Nanobody design against yeast YDL144C

The surface that the nanobody covers on YDL144C, an uncharacterized protein from Saccharomyces cerevisiae, is made of several helical segments and their neighbouring loops. It mixes many acidic side chains with a few basic ones, a tryptophan, and a stretch rich in isoleucine and alanine.

Target sequence: MSRILVIGAGGVGVITALSLWLKKESDVSLVVRSDYDRVLKHGYTIESCDYGRLEGWRPHHIYSSVEDAASAADNQGYNYIVVTTKNIIDGPVNSRVSNIIRPVLEKNKELHGPQLTTHILLVQNGIDIEKEIWAEFPREQYRYTVLSGIQLIGSTKIGSGHISQVGQDHLSCGAFDPQDAAAIQAANDFVRMYSNEGQNFVEFDPRVRYSRWKKLLYNAAINTSTALVGLDVPRCLEFGVNKKSTEIEVFHPAMREIIAIAASEGIIIEEEFITMFTEITRKKVFKPSMCVDCEKGQLMELEVILGNPIRIAKRNGVATPTLSILYNLLVLVQAKLKERKGLLKFDEKTATLVDE

Starting nanobody: EVQLVESGGGLVKPGGSLRLSCAASGRPFSSYAAAWFRQAPGKEREFVSAISSGGSTTYADSVKGRFTISRDNAKNSLYLQMNSLRAEDTAVYYCAAKYSLTYHYGQYDYWGQGTLVTVSS

Folding the sequences together gives this model.
């Protein structure tokens, strides 16, 4: 029976833990930070289009931190680390994925040495998110694989211990290194452990880079635009000049720029996906995740969604006028969020940032 | 392991046409995504067009509608048909290839030496 640690207890993380728990093939642990005491006492209330309504639900184990999960007295080592946290690389240092997972990797190594291969599944948005793991954990010293989880789901934490899932769970899971046989096997095993016989849709992804660049069409054009203006997708489309300017002058150009950047990296995305992603949420009156994060006062995944592709574009000579405007305005929104959280201080007497 | 050689560059008047070729040798070209890049004097290299191993194409906005990328896997060749040429299309054009199934980050793995295209009256 696989021992699985899910890190991140937002809408995605809780549904991930629930799906694994329902399958009854895994020992499921969840790291629950701010909601720990409430979930320990009352469990989760979950309203799921896939799994129904649950009251008082908990996975097999909950912990208030990754350090606590790693140091638990009965910890026999985790086979999988599933990271569902937001990837805020311009945020606090302790929010970097390598720092988050390090206690578990070190404990697994202490308990088992080379006999346990740790499967790190990144269920996070964006591109180039795996590079930090490979840079920080030399293969001479650590036994691990890095897997990609692309999750298309409408799941939100609507209150402490309260999860609402309104979009069916679609998970594509694969290996970042398509030549790593151990990673491929681990991804296929995870697909089996996560699948709930028609209640969700889970598949092995043989082309994780293609899949991540494809999803980026939506994230880089629509998540960013809605976050900037605080509107759901239907309102963005209906409020445009002649009900067309948002898609013609913002969404489509941003998506074409992503397609060109991907192509400059050897990844060819079909242009019909521009229409597909524009239409997929046209009639859904809810806000994409980046917009929700911004409204909750939470930092955005700005660098992995816009910063990374723009840096690739500059390296490869791809013009990004639409993405660059969105990025630079959202950098200001991100700075505003950081200031509110005390991560950035502006001295109004000198009109300058305070060095601390 | 893959070697790429461009040909077909030359002098052409504005509004004219030119067809570039890229011959690949070493490994079978059919397993590669391929692309054209260009570099004008004093400027950085920029993306022009790409074609997947399965034939899907992408173009930079500046050349879309004027340039057509194509491939002939039996001949291990990549082509760029350039129509309605403008002075700003003057550059050294490079053929590039990337093994589509290999885990590699960054840019294309293999590059040719380039062929000069000059668009001038």
């Amino acid at each position: 029976m696989s021992r699985i640690l899910v890190i991140g207890a937002g809408g995605v993380g809780v549904i991930t833990a629930l799906s694994l728990w329902l399958k009854k093939e895994s020992d499921v642990s969840l790291v629950v930070r701010s909601d720990y005491d409430r979930v320990l006492k009352h469990g989760y209330t979950i309203e799921s289009c896939d799994y129904g309504r649950l009251e008082g639900w908990r996975p097999h184990h909950i912990y208030s931190s990754v350090e606590d999960a790693a140091s638990a007295a009965d910890n026999q080592g985790y086979n999988y680390i599933v990271v569902t946290t937001k990837n805020i690389i311009d945020g606090p240092v302790n929010s970097r994925v390598s720092n988050i997972i390090r206690p578990v990797l070190e404990k697994n190594k202490e308990l088992h040495g080379p006999q346990l291969t740790t499967h790190i599944l990144l269920v996070q948005n964006g591109i180039d998110i795996e590079k930090e793991i490979w840079a920080e954990f030399p293969r001479e010293q650590y036994r691990y694989t890095v897997l990609s989880g692309i999750q298309l789901i409408g799941s939100t934490k609507i209150g402490s211990g309260h999860i609402s899932q309104v979009g069916q769970d679609h998970l594509s899971c694969g290996a970042f290194d398509p030549q790593d046989a151990a990673a491929i096997q681990a991804a296929n095993d995870f697909v089996r452990m996560y699948s709930n016989e028609g209640q969700n849709f889970v598949e092995f992804d043989p082309r994780v880079r293609y899949s991540r660049w494809k999803k980026l069409l939506y994230n880089a054009a629509i998540n960013t635009s809605t976050a900037l203006v605080g509107l759901d997708v239907p309102r963005c489309l209906e409020f445009g000049v002649n009900k067309k300017s948002t898609e013609i002058e913002v969404f489509h150009p941003a998506m074409r720029e992503i397609i060109a950047i991907a192509a400059s990296e050897g990844i060819i995305i079909e242009e019909e996906f521009i229409t597909m992603f524009t239409e997929i949420t046209r009639k859904k009156v809810f806000k994409p995740s980046m917009c929700v994060d911004c409204e909750k006062g939470q930092l955005m995944e700005l660098e992995v969604i816009l910063g990374n592709p723009i840096r690739i574009a500059k390296r490869n000579g791809v013009a990004t006028p639409t993405l660059s405007i969105l990025y630079n305005l959202l950098v200001l929104v991100q700075a505003k969020l950081k200031e509110r959280k005390g991560l950035l201080k502006f001295d109004e007497k000198t009109a300058t940032l305070v060095d601390e | 392991e893959v070697q790429l050689v461009e040909s077909g560059g030359g002098l052409v008047k504005p509004g004219g046409s030119l067809r570039l070729s890229c011959a690949a040798s070493g490994r079978p070209f059919s397993s590669y995504a391929a692309a054209w890049f260009r570099q004008a004097p004093g400027k950085e290299r920029e993306f022009v067009s790409a074609i997947s191993s399965g034939g899907s194409t992408t173009y930079a906005d500046s050349v879309k509608g004027r340039f057509t990328i194509s491939r002939d896997n039996a001949k291990n060749s990549l082509y760029l048909q350039m129509n309605s040429l403008r002075a700003e299309d003057t550059a050294v054009y490079y053929c590039a290839a990337k093994y589509s199934l290999t885990y590699h980050y960054g840019q294309y793995d293999y590059w040719g030496q380039g062929t000069l295209v000059t668009v001038s009256s």

All structures and outcomes here are computed predictions, and binding has not been measured. Residues are numbered sequentially along each chain, not by an antibody scheme. Each round mutates the parent sequence, meaning the best nanobody so far. At first this is the starting design, which cannot be placed on the target with confidence.

Round 1. A50V+T58V+Y105W leaves predicted binding as poor as before. The mutations put branched, nonpolar valines at two CDR2 positions and enlarge an aromatic ring in CDR3. Neither parent nor variant has a reliable pose, so there are no contacts to compare, and the mutations are dropped.

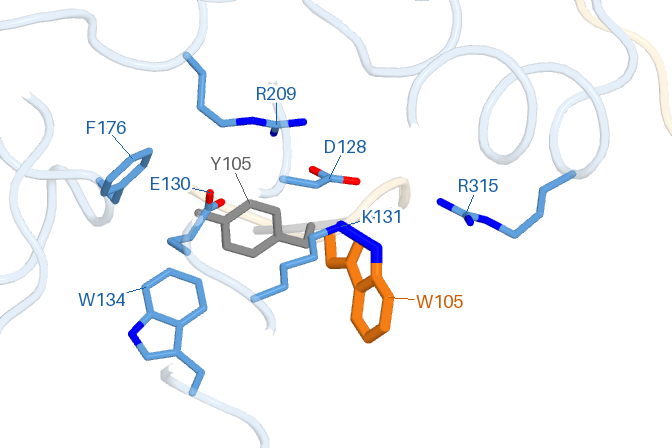
Y105W with target residues including E130, W134 and R209, showing the old side chain in gray, the new one in orange and the target's residues in blue. Throughout, dashed lines are the polar contacts of just the one model drawn; only those that persist from model to model count as bonds in the text.

Round 2. A50T+T58I+Y105W is an equally poor predicted binder. The CDR3 tryptophan now comes with a small polar threonine at position 50 and a bulkier, nonpolar isoleucine at 58. The nanobody still has no dependable placement, and the parent sequence stays the same.

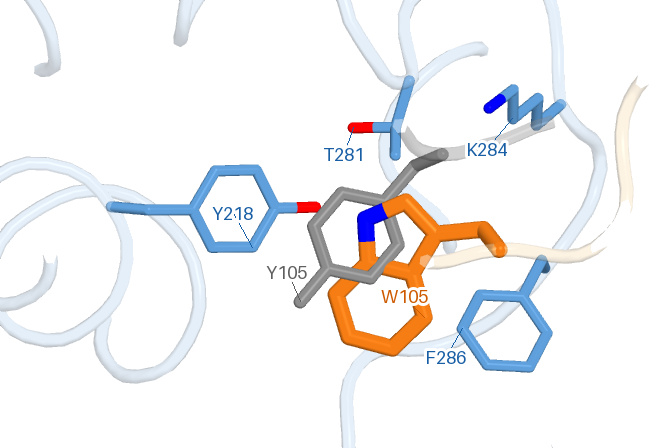
Y105W near target Y218, T281, K284 and F286, with the old binder laid onto the new pose.

Round 3. With A33F+S56F+T102Y+Y103V, predicted affinity is no different. Aromatic rings enter all three CDRs, while the tyrosine at 103 shrinks to valine. Such rings offer broad surfaces for packing, but this set yields no well-defined complex and is not kept.

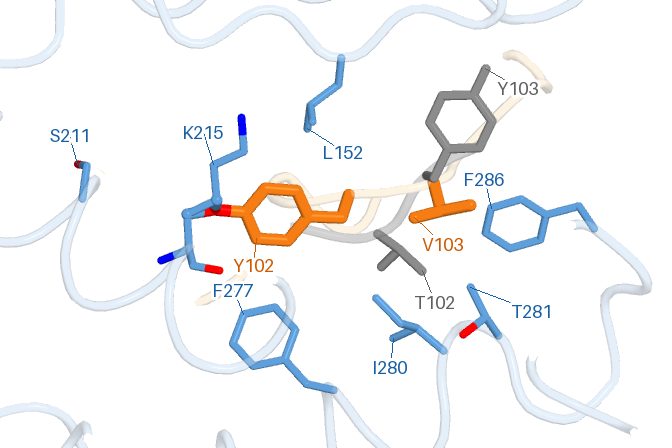
T102Y and Y103V near target L152, K215, F277 and F286, with the old binder superposed on the new pose.

Round 4. A33N+T57F+T102Y+Y103I+Y105N is predicted to bind just as poorly as the parent sequence. Polar asparagines enter CDR1 and CDR3, rings appear at 57 and 102, and the tyrosines at 103 and 105 are removed. The pose remains uncertain, so the starting design carries on.

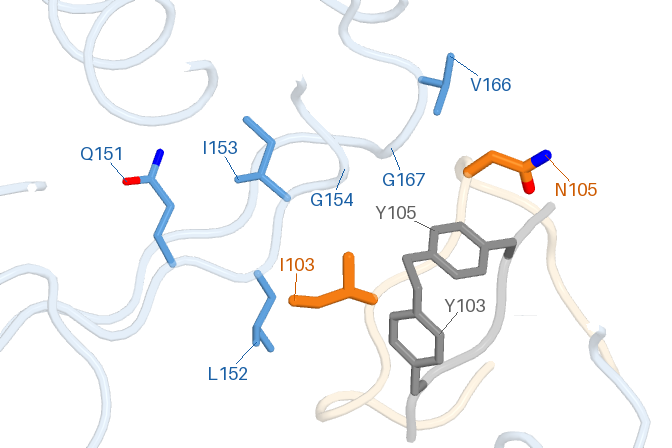
Y103I and Y105N near target Q151, L152, I153 and V166, with the old binder overlaid on the new pose.

Round 5. With R27F+P28T+L101K+H104R+Y105W, predicted affinity rises sharply. The nanobody now takes up a defined position. In CDR3, W105 lies against target W134, D177 and R209, a setting that suits a broad ring able to contact both aromatic and arginine side chains. Binder R104 rests on target P178 and hydrogen bonds to Q179, while binder K101 only grazes target R207. F27 and T28 in CDR1 make no lasting contact. No single mutation can take the credit, and Y105W was not enough with its partners in rounds 1 and 2. All five mutations enter the parent sequence.

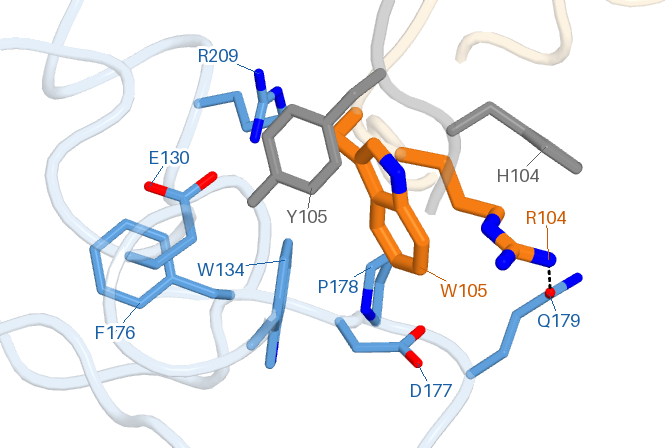
H104R and Y105W with target W134, D177, P178, Q179 and R209.

Round 6. S56R is predicted to impair binding severely. The CDR2 serine only brushes target I268 and E270, whereas the arginine lies along E270 and forms salt bridges with E270 and E272. That looks like a good charge match, but CDR3 changes too. Binder T102 loses target P178, and binder Y103 leaves target Y210 and I267 for P178 and the backbone of P206. Binder K98 also comes close to the like charge of target R209. These shifts may outweigh the salt bridges, and the mutation is dropped.

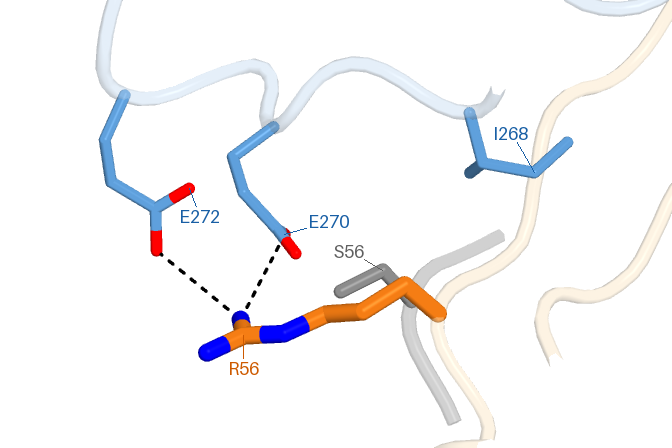
S56R with target I268, E270 and E272.

Round 7. T58V+G106Y leaves predicted affinity about level. In CDR2, valine covers the same target residues as threonine: I259, A260 and A263. In CDR3, the glycine has only marginal contact with target R209 and E265, while the tyrosine hydrogen bonds to E130 and sits against W134 and R209. Binder W105 loses its own contacts with W134 and R209, so one ring may simply be replacing another. Neither mutation is kept.

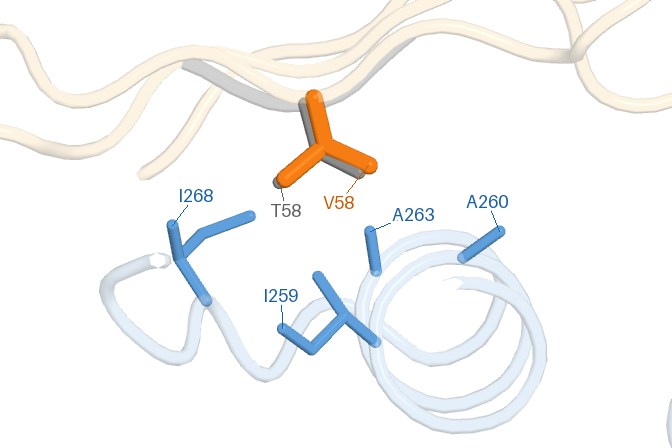
T58V with target I259, A260, A263 and I268.

Round 8. S56R+G106H is a far poorer predicted binder. Two small residues with faint contacts, in CDR2 and CDR3, give way to larger polar ones, and the nanobody can no longer be placed reliably. Since S56R alone is already damaging in this parent sequence, the histidine's share is unclear. The pair is discarded.

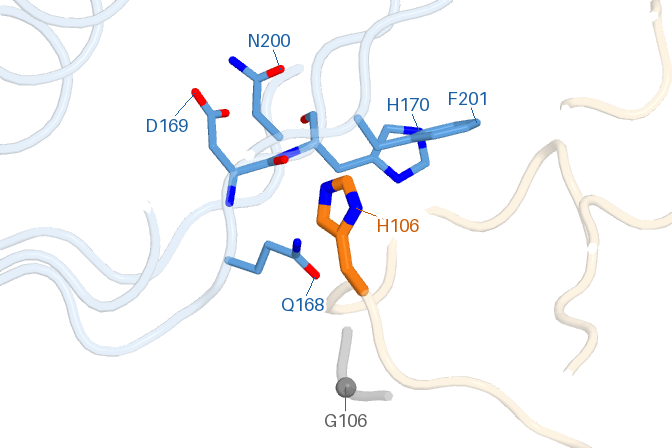
G106H near target Q168, D169, H170 and F201, with the old binder laid onto the new pose.

Round 9. With G106R alone, predicted affinity falls steeply. The glycine's light contact with target R209 and E265 gives way to an uncertain pose, leaving no new contacts to interpret. A long, positively charged side chain may be unwelcome near R209. Loss of glycine is unlikely to be the whole reason, because tyrosine is tolerated here in round 7. The parent sequence is retained.

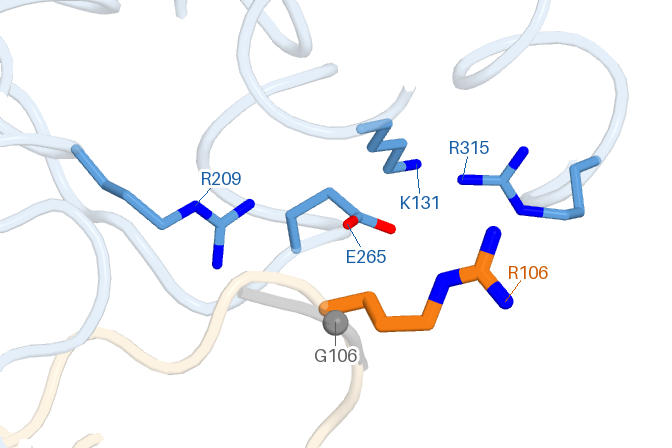
G106R with target K131, R209, E265 and R315.

Round 10. A33V+Y108W is predicted to improve binding slightly. In CDR1, the alanine skims target G266 and I268, and the larger valine settles against G266. In CDR3, the tyrosine hydrogen bonds to the backbone of target A263 and G266 and covers S264 to G266. The tryptophan bonds to the backbone of S264 instead and stays against S264 and G266. Elsewhere, binder F47 gains a backbone hydrogen bond with target G317, and binder Y103 engages target E130 and W134. Binder F37, K98 and T102 lose packing, which may explain why the gain is small. Both mutations are carried forward.

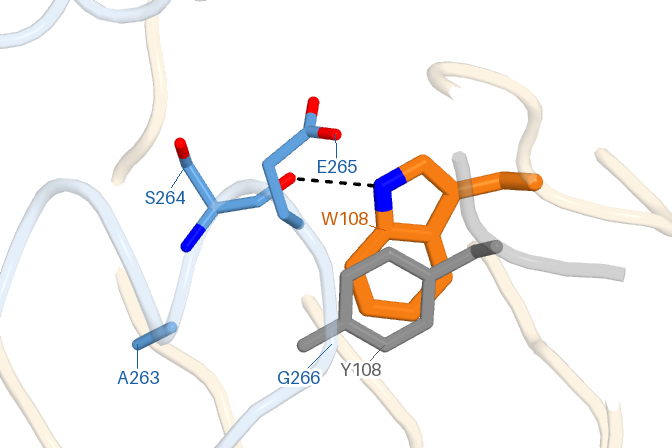
Y108W with target A263, S264, E265 and G266.

Round 11. S56R+T58V+G106H gives a better predicted binder. R56 again replaces the serine's faint contacts with salt bridges to target E270 and E272. V58 keeps the threonine's contacts with target I259 and A263 and adds I268, matching a nonpolar side chain to a nonpolar patch. Where G106 offers just a backbone hydrogen bond to target E265, histidine hydrogen bonds to D128, E265 and R315 and lies against E265, I312 and R315. Its ring can both donate and accept hydrogen bonds, which suits these mixed charges. Only V33, V58 and W108 separate this variant from that of round 8, so some of them presumably help accommodate R56 and H106. All three mutations join the parent sequence.

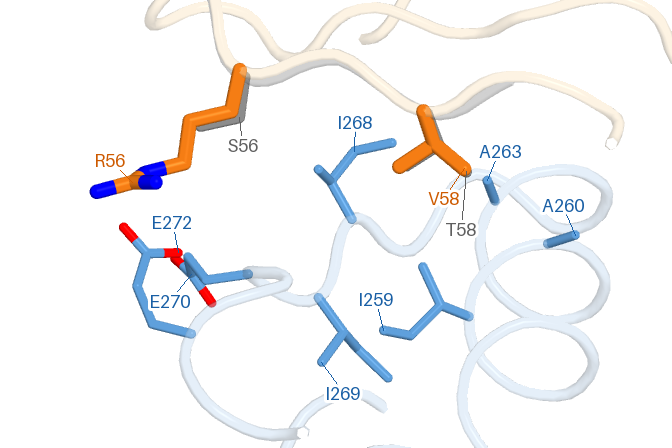
S56R and T58V with target I259, A263, I268, E270 and E272.

Round 12. R56N+V58W+K101I+Y103W makes predicted affinity fall a long way. No reliable pose remains. Asparagine removes the charge that pairs with target E270 and E272, and tryptophan may be too large for the valine's place on I259, A263 and I268. In CDR3, K101 has little contact to lose, but enlarging Y103 could disturb its fit against target W134, D177 and R209. These possible causes cannot be separated, and the whole set is rejected.

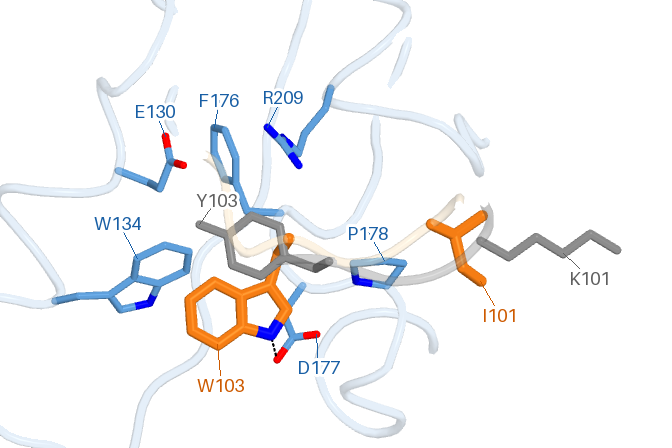
K101I and Y103W with target W134, D177, P178 and R209.

Round 13. S31D+A60V+Y99N+S100P is predicted to improve binding. Position 31 is in CDR1, 60 in the framework, and 99 and 100 in CDR3, and none contacts the target consistently before or after. Elsewhere, binder Y103 gains packing against target E130 and binder H106 adds a hydrogen bond to target K131, while binder F37 loses target S264. Proline restricts the backbone and might help shape CDR3, but direct contacts do not explain the result. All four mutations are kept.

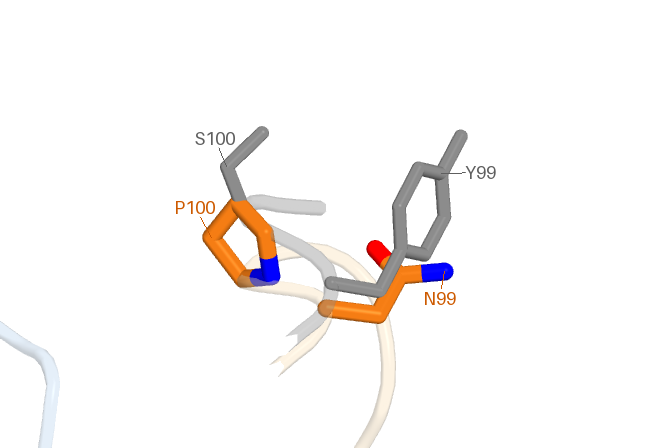
Y99N and S100P, with no target residue close enough to draw.

Round 14. A34M+V60A+R104K makes little difference to predicted affinity. Position 34 in CDR1 and framework position 60 stay without persistent contacts, and lysine at 104 in CDR3 grazes target R209 just as arginine does. Binder F37 regains target S264, while binder W105 loses a hydrogen bond to target E130. The return to A60 suggests that valine is not essential there, although the other mutations could mask an effect. The parent sequence stands.

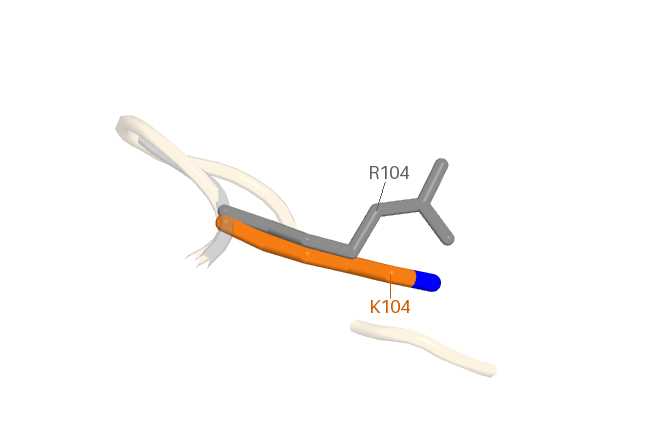
R104K, with no target residue near enough to be shown.

The best design overall comes from round 13 and combines the mutations of rounds 5, 10, 11 and 13. It is a far better predicted binder than the start, with a confidently modelled interface.

Final nanobody: EVQLVESGGGLVKPGGSLRLSCAASGFTFSDYVAAWFRQAPGKEREFVSAISSGGRTVYVDSVKGRFTISRDNAKNSLYLQMNSLRAEDTAVYYCAAKNPKTYRWHQWDYWGQGTLVTVSS

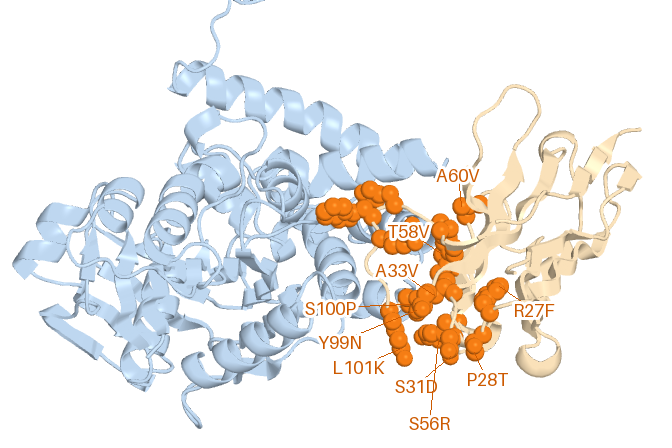
The whole final complex, with the target in pale blue, the binder in pale orange and side chains that differ from the start as orange spheres.

Against this target, the predictions favor a CDR3 whose rings both pack and hydrogen bond. Binder Y103 and W105 cover the region around target E130 and W134, with Y103 also reaching F176 to P178 and R209. Binder H106 links target D128, K131, E265 and R315, and binder W108 lies along target S264 to G266.

Outside CDR3, the favored design uses compact nonpolar side chains at 33 and 58 for the patch formed by target I259, A263, G266 and I268. The framework contributes F47, against target A263, S264 and V318, and K64, which forms a salt bridge with target E271. Arginine at 56 complements target E270 and E272, but appears in improved designs only alongside V33, V58, H106 and W108.

The predictions argue against G106R, against S56R without that supporting context, and against R56N+V58W+K101I+Y103W as a set. They favor judging each mutation by the whole interface, since a new salt bridge or ring contact can come at the expense of existing ones.